User: A nanobody covers a surface of helix, strand and loop, where acidic side chains mix with hydrophobic ones, on a 4Fe-4S ferredoxin-type domain-containing protein from Marinilabiliales.

Target: MKKQKELKLNPFQLNVLLNEEEKQDFQFLLENGVYCNNCKAVCPKGVVDYTASLDDLNDIRIEGHCAACGHKVVRIMELGEDRSFFEKVMEFRQSIQN

Starting nanobody: QVQLQESGGGLVQPGGSLRLSCAASGLIVSRFNMGWFRQAPGKEREFVAMIRRADDSTDYADSVKGRFTISRDNGKNTVYLQMDSLKPEDTAVYYCAAGLKKYIRKVSESDFISWGQGTQVTVSS

Predicted starting complex, target first:
Amino acid sequence: MKKQKELKLNPFQLNVLLNEEEKQDFQFLLENGVYCNNCKAVCPKGVVDYTASLDDLNDIRIEGHCAACGHKVVRIMELGEDRSFFEKVMEFRQSIQN
Amino acid sequence: QVQLQESGGGLVQPGGSLRLSCAASGLIVSRFNMGWFRQAPGKEREFVAMIRRADDSTDYADSVKGRFTISRDNGKNTVYLQMDSLKPEDTAVYYCAAGLKKYIRKVSESDFISWGQGTQVTVSS
Repeated sequence: MKKQKELKLNPFQLNVLLNEEEKQDFQFLLENGVYCNNCKAVCPKGVVDYTASLDDLNDIRIEGHCAACGHKVVRIMELGEDRSFFEKVMEFRQSIQN
Repeated sequence: QVQLQESGGGLVQPGGSLRLSCAASGLIVSRFNMGWFRQAPGKEREFVAMIRRADDSTDYADSVKGRFTISRDNGKNTVYLQMDSLKPEDTAVYYCAAGLKKYIRKVSESDFISWGQGTQVTVSS
């Protein structure tokens, strides 16, 4: 697999890249799937002030803060090996090349 | 709030059968890859079976193929593990797990984000 440049995504770009099922999965991860090393648990009140980026494997990296304690948290949403998503991402990457 | 609650474990003789259940709340089992893992005393937790979210395709550890069957009942929001021809080697705590990764070629624990507390299965005469 060829490595890609990491790209920060604004909310509009994220909304365009994710289909409706993937948006639901993203929301589920924010609420239930992000571990907080300070709380020693999945973030009890979810994640706030997050940003999203495409990493070098075309996965979505979510960086934010635990809503309960404020500590920085990170979660990878592994979509890069999904063929449908990969095709959308490659089109997106090409559209911003130049 | 997500909960996966396993049940149906117990003591059974070699050659016997058990059916484990995993009742889910806070998630819809048809939207998740659902899996069973097990951990025997002093050993690392190992993959047993998975049913995939997209197409209901299944995958099994070699040690259980032909003896165990994973299935789900979406109406009851429950996943099952039918275990037949049980052997002493199947003795372990069995864990239900749920994950969202859309493409899984080789199953790993890191593919799963929610876990149950486990149910004990003991195969002994």

How should I read the variants?

Expert: All structures and changes in binding are computed, not measured. Numbering runs sequentially along each chain, without an antibody scheme. Every mutation is in the nanobody, and each variant is compared with the parent sequence, the best so far.

User: What does R53K do in CDR2?

Expert: Predicted binding is sharply reduced. R53 forms salt bridges with the target's helical E21 and D25, while lysine keeps only D25. Arginine's broader charged group probably spans the pair better.

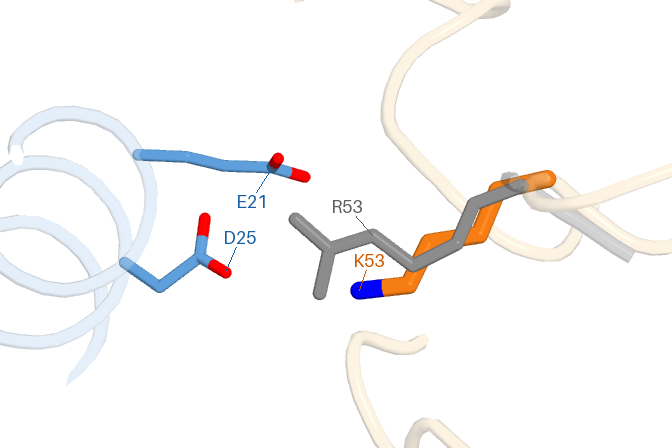
R53K beside target E21 and D25, with the old side chain gray, the new one orange and target residues blue. In every panel, a dashed line is a polar contact in that particular model; the text follows the consensus of the predictions, so the two can differ.

User: And I113T in CDR3?

Expert: It is predicted to be very damaging. I113 rests against target F28 and L29, and the variant cannot be placed reliably. Smaller, polar threonine probably covers that hydrophobic patch poorly.

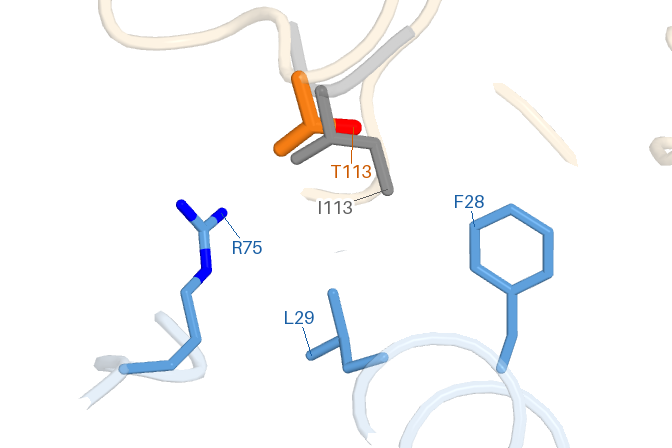
I113T near target F28, L29 and R75.

User: What about F32W/Y103F?

Expert: This variant is far less likely to bind, by the model. F32 in CDR1 meets target F28, and Y103 in CDR3 meets target E81. With the resulting pose uncertain, neither the added bulk nor the missing hydroxyl can be singled out.

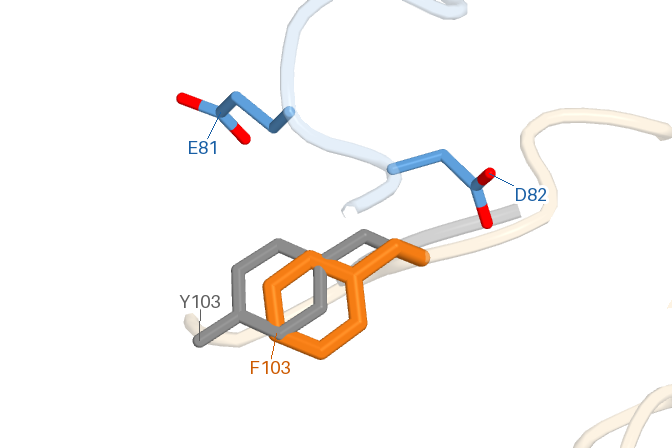
Y103F near target E81 and D82, with the variant overlaid on the parent's pose.

User: How does R53K/Y103K fare?

Expert: Predicted affinity is lower. K53 again loses target E21, and K103 only grazes target E81. The drop is smaller than with R53K alone, so a positive charge at 103 may compensate somewhat.

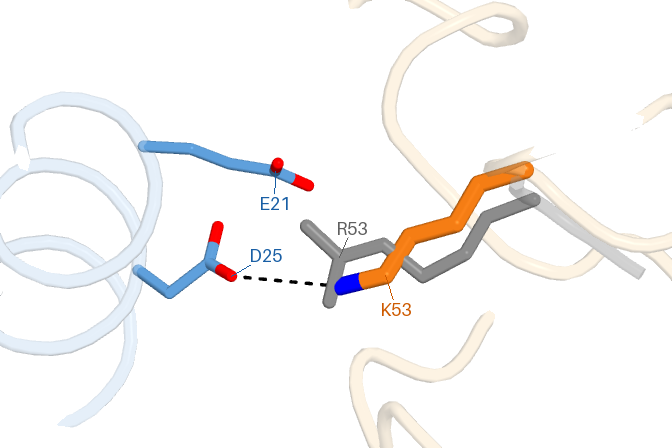
R53K beside target E21 and D25.

User: What happens with R31S/L100F?

Expert: Predicted binding is greatly reduced. R31 in CDR1 hydrogen-bonds to target Q24 and pairs with D25, while L100 in CDR3 lies against target D25, F28 and L29. No dependable pose emerges, and either the lost charge or the larger ring could be responsible.

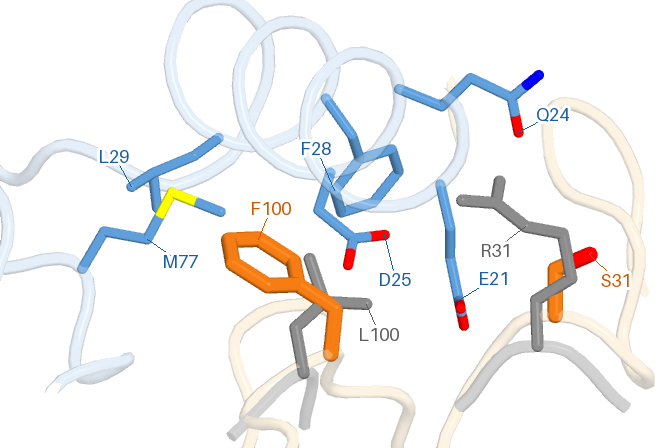
R31S/L100F near target Q24, D25, F28 and L29.

User: And R31W?

Expert: It is predicted to be highly damaging, leaving the binding geometry unresolved. Tryptophan cannot replace arginine's salt bridge to target D25, which suggests this site prefers a flexible, positive side chain.

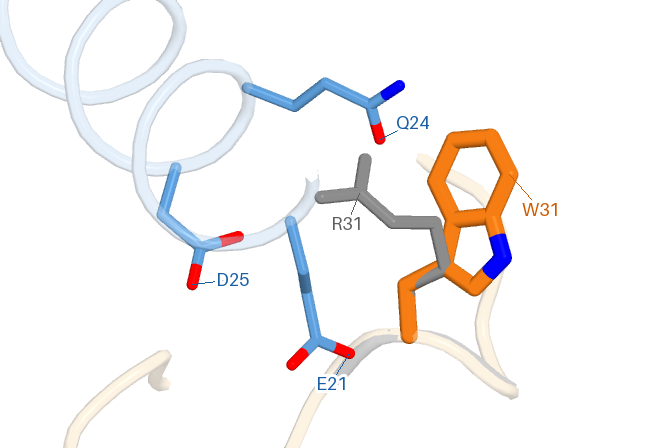
R31W near target E21, Q24 and D25, with the variant superimposed on the parent's pose.

User: What about K102Y in CDR3?

Expert: Predicted affinity is lower. Tyrosine hydrogen-bonds to target D25 and touches M77 and L79, and the nanobody's D111 no longer sits close to the like-charged target E78. Those gains apparently fail to repay the loss of lysine's salt bridges to target E21 and E22.

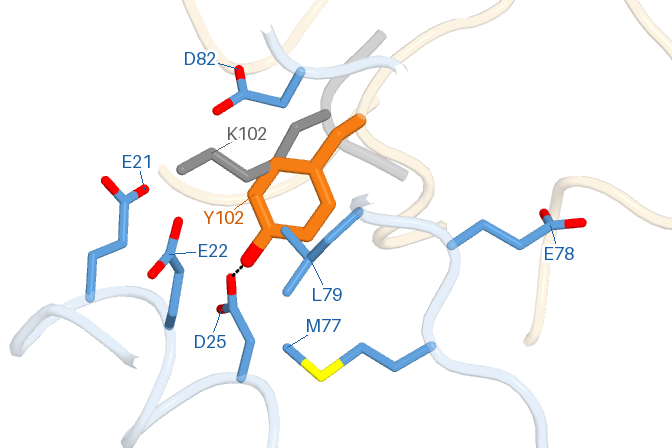
K102Y among target E21, E22, D25, M77 and L79.

User: What does Y103R/S114V do?

Expert: Predicted binding is improved, and this becomes the parent sequence. In CDR3, S114 has no lasting target contact, whereas valine reaches target F28. R103 only brushes target E81, though its charge may suit the acidic surroundings. Either mutation could account for the gain.

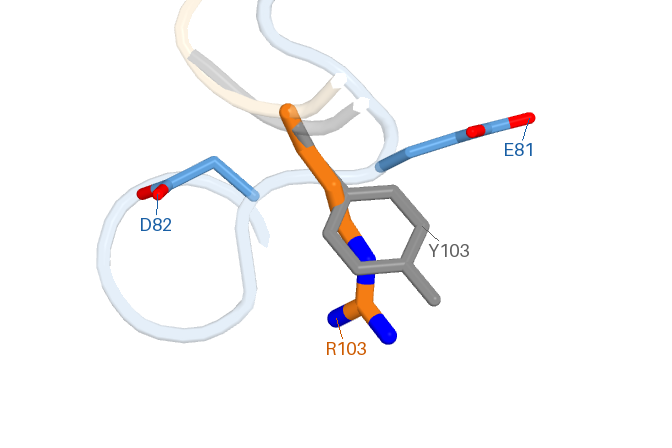
Y103R near target E81 and D82.

User: On that parent, how does K101Y in CDR3 fare?

Expert: Predicted affinity is much lower. Tyrosine still lies against target E78 but loses lysine's salt bridge to it, so contact without charge seems insufficient.

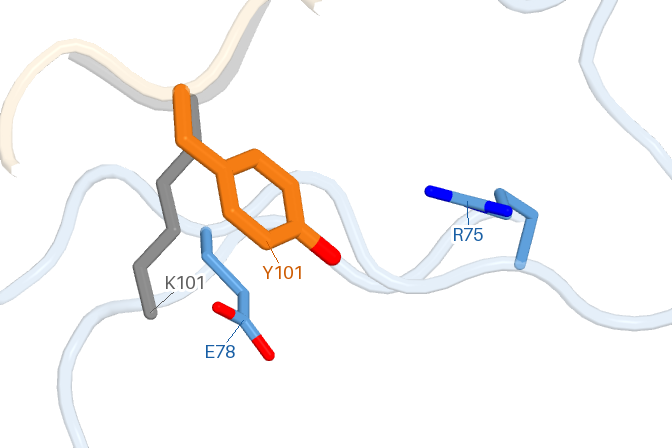
K101Y near target R75 and E78.

User: And F32W alone?

Expert: It is far less likely to bind, by the model, and has no trustworthy pose. The larger indole may not fit where phenylalanine meets target F28.

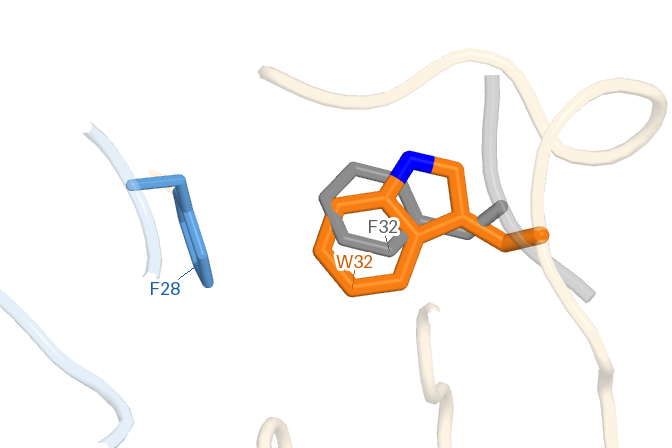
F32W beside target F28.

User: What about L100Y/R103S?

Expert: The pair is predicted to be severely damaging. In the parent, L100 contacts target D25 and F28, and R103 skims E81. The variant adds a ring and removes a charge, but its placement is too uncertain to separate their effects.

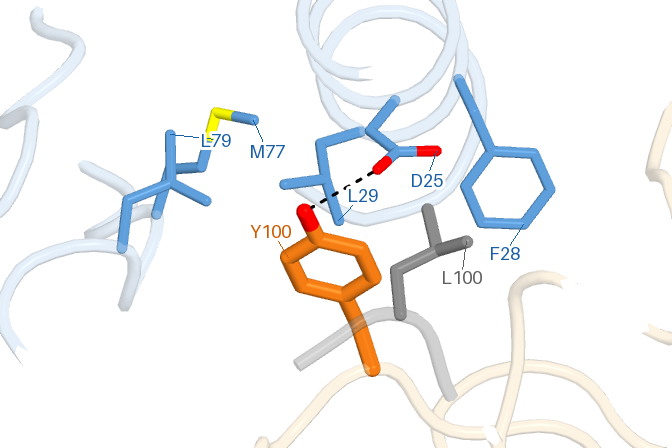
L100Y near target D25, F28, L29, M77 and L79.

User: What comes of R53N/S110Q?

Expert: Predicted binding is strongly reduced. Short, neutral N53 gives up the salt bridges to target E21 and D25, retaining only a glancing contact with E21. The nanobody's K102 also loses its bridges to target E22 and D82. Position 110 in CDR3 makes no steady contact either way, so R53N is the likelier cause, though it is not isolated.

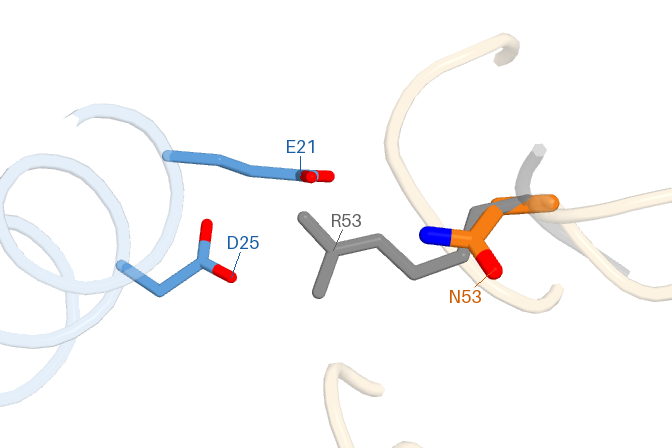
R53N beside target E21 and D25.

User: And F32Y/K102T?

Expert: Predicted affinity is far lower, with no reliable arrangement of the complex. F32Y adds a hydroxyl near target F28, while K102T removes the charge that pairs with target E22 and D82. Either could hurt.

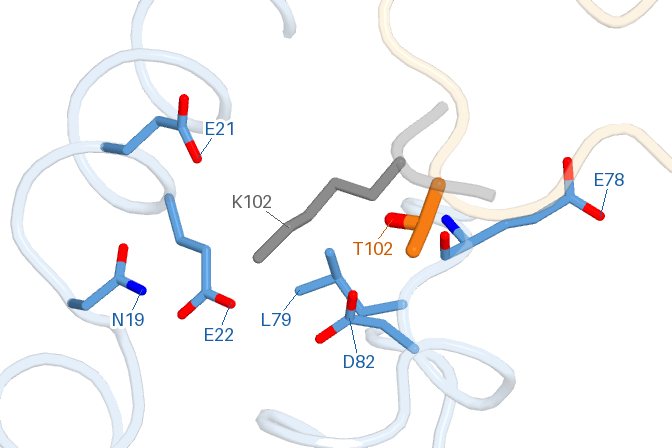
K102T near target E22, L79 and D82, with the variant overlaid on the parent's pose.

User: What does L100Y do alone?

Expert: It is predicted to be advantageous and becomes the parent sequence. Tyrosine gives up leucine's contact with target F28, but hydrogen-bonds to D25 and nestles against L29, M77 and L79. A ring with a polar tip seems to suit this mixed site.

The pose also shifts. The nanobody's R53 leaves target E21 and D25 for D82 and the E78 backbone, R31 gains contact with target E21, and K102 loses target E22. The contrast with L100Y/R103S indicates that R103 matters alongside this tyrosine.

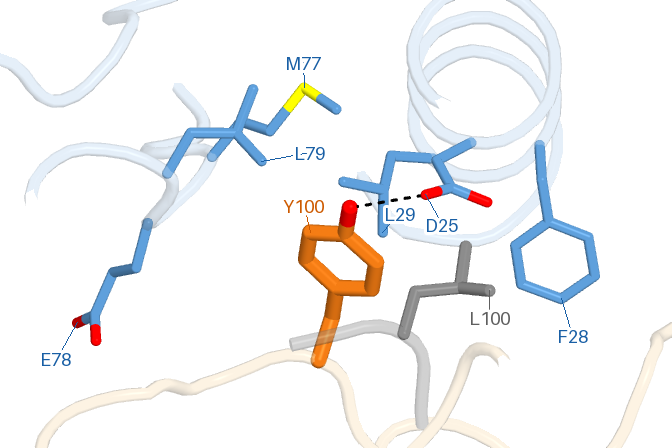
L100Y among target D25, L29, M77 and L79.

User: From there, what about R53Y/Y100H?

Expert: The model makes this variant much less likely to bind and cannot settle its position. Y53 lacks the charge to pair with target D82, and smaller H100 may cover target L29, M77 and L79 less well. Their shares are unknown.

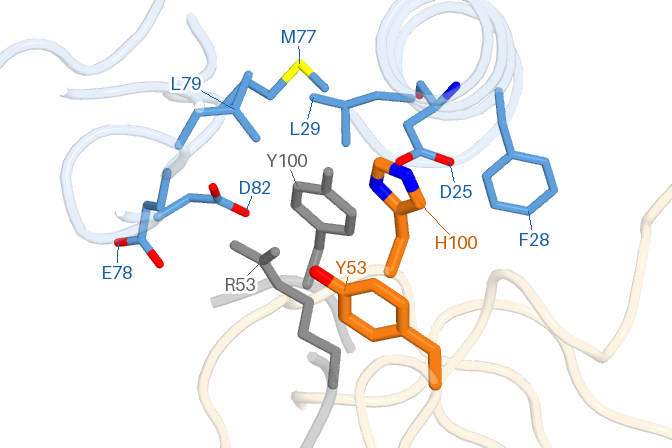
R53Y/Y100H near target D25, L29, M77, E78, L79 and D82.

User: And M34F/R103Y?

Expert: Predicted binding is greatly reduced. In the parent's pose, R103 forms salt bridges with target D59, E78 and E81 and hydrogen-bonds to the L57 backbone. Tyrosine merely rests against target D82. The pose moves, and the nanobody's R53 returns to target E21. Losing arginine's network probably explains the drop, although M34F in CDR1, with no steady target contact, could disturb the nanobody internally.

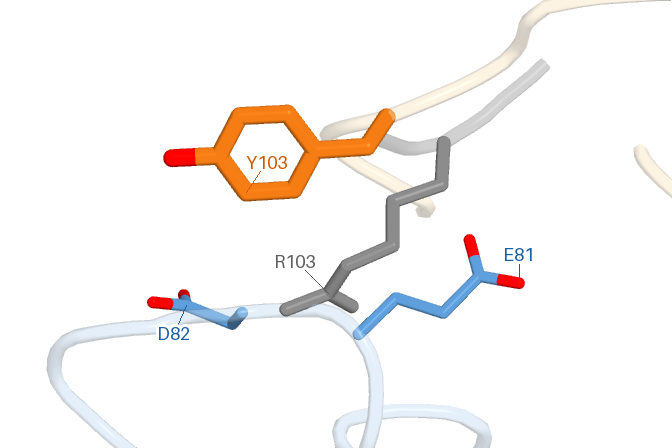
R103Y near target E81 and D82, with the parent nanobody overlaid on the new pose.

User: Which design comes out best, and what does this target want?

Expert: The best carries L100Y/Y103R/S114V. Its predicted affinity is much higher than the starting nanobody's, and its interface is modelled with confidence.

Final nanobody: QVQLQESGGGLVQPGGSLRLSCAASGLIVSRFNMGWFRQAPGKEREFVAMIRRADDSTDYADSVKGRFTISRDNGKNTVYLQMDSLKPEDTAVYYCAAGYKKRIRKVSESDFIVWGQGTQVTVSS

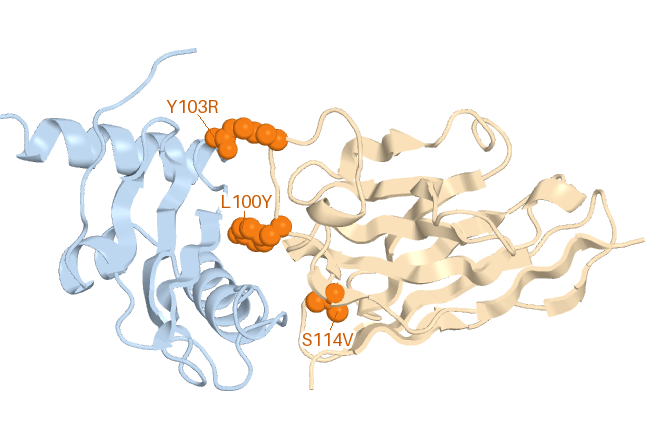
The final complex, with the target pale blue, the nanobody pale orange and the mutated side chains as orange spheres.

The predictions favor a hydrophobic center ringed by positive charge. The nanobody's V2, L27, F32 and V114 gather around target F28, while Y100 covers target L29, M77 and L79 and hydrogen-bonds to D25.

Around them, long basic side chains are preferred: R31 for target E21 and D25, R53 and K102 for target D82, and R103 for target D59, E78 and E81. Lysine is also favored at 101, beside target E78, although the final pose shows no salt bridge there.

The changes to avoid, by these predictions, are aromatics in place of the basic residues at 31, 101 and 102, lysine at 53, serine at 103 alongside Y100, tryptophan at 32 and threonine at 113.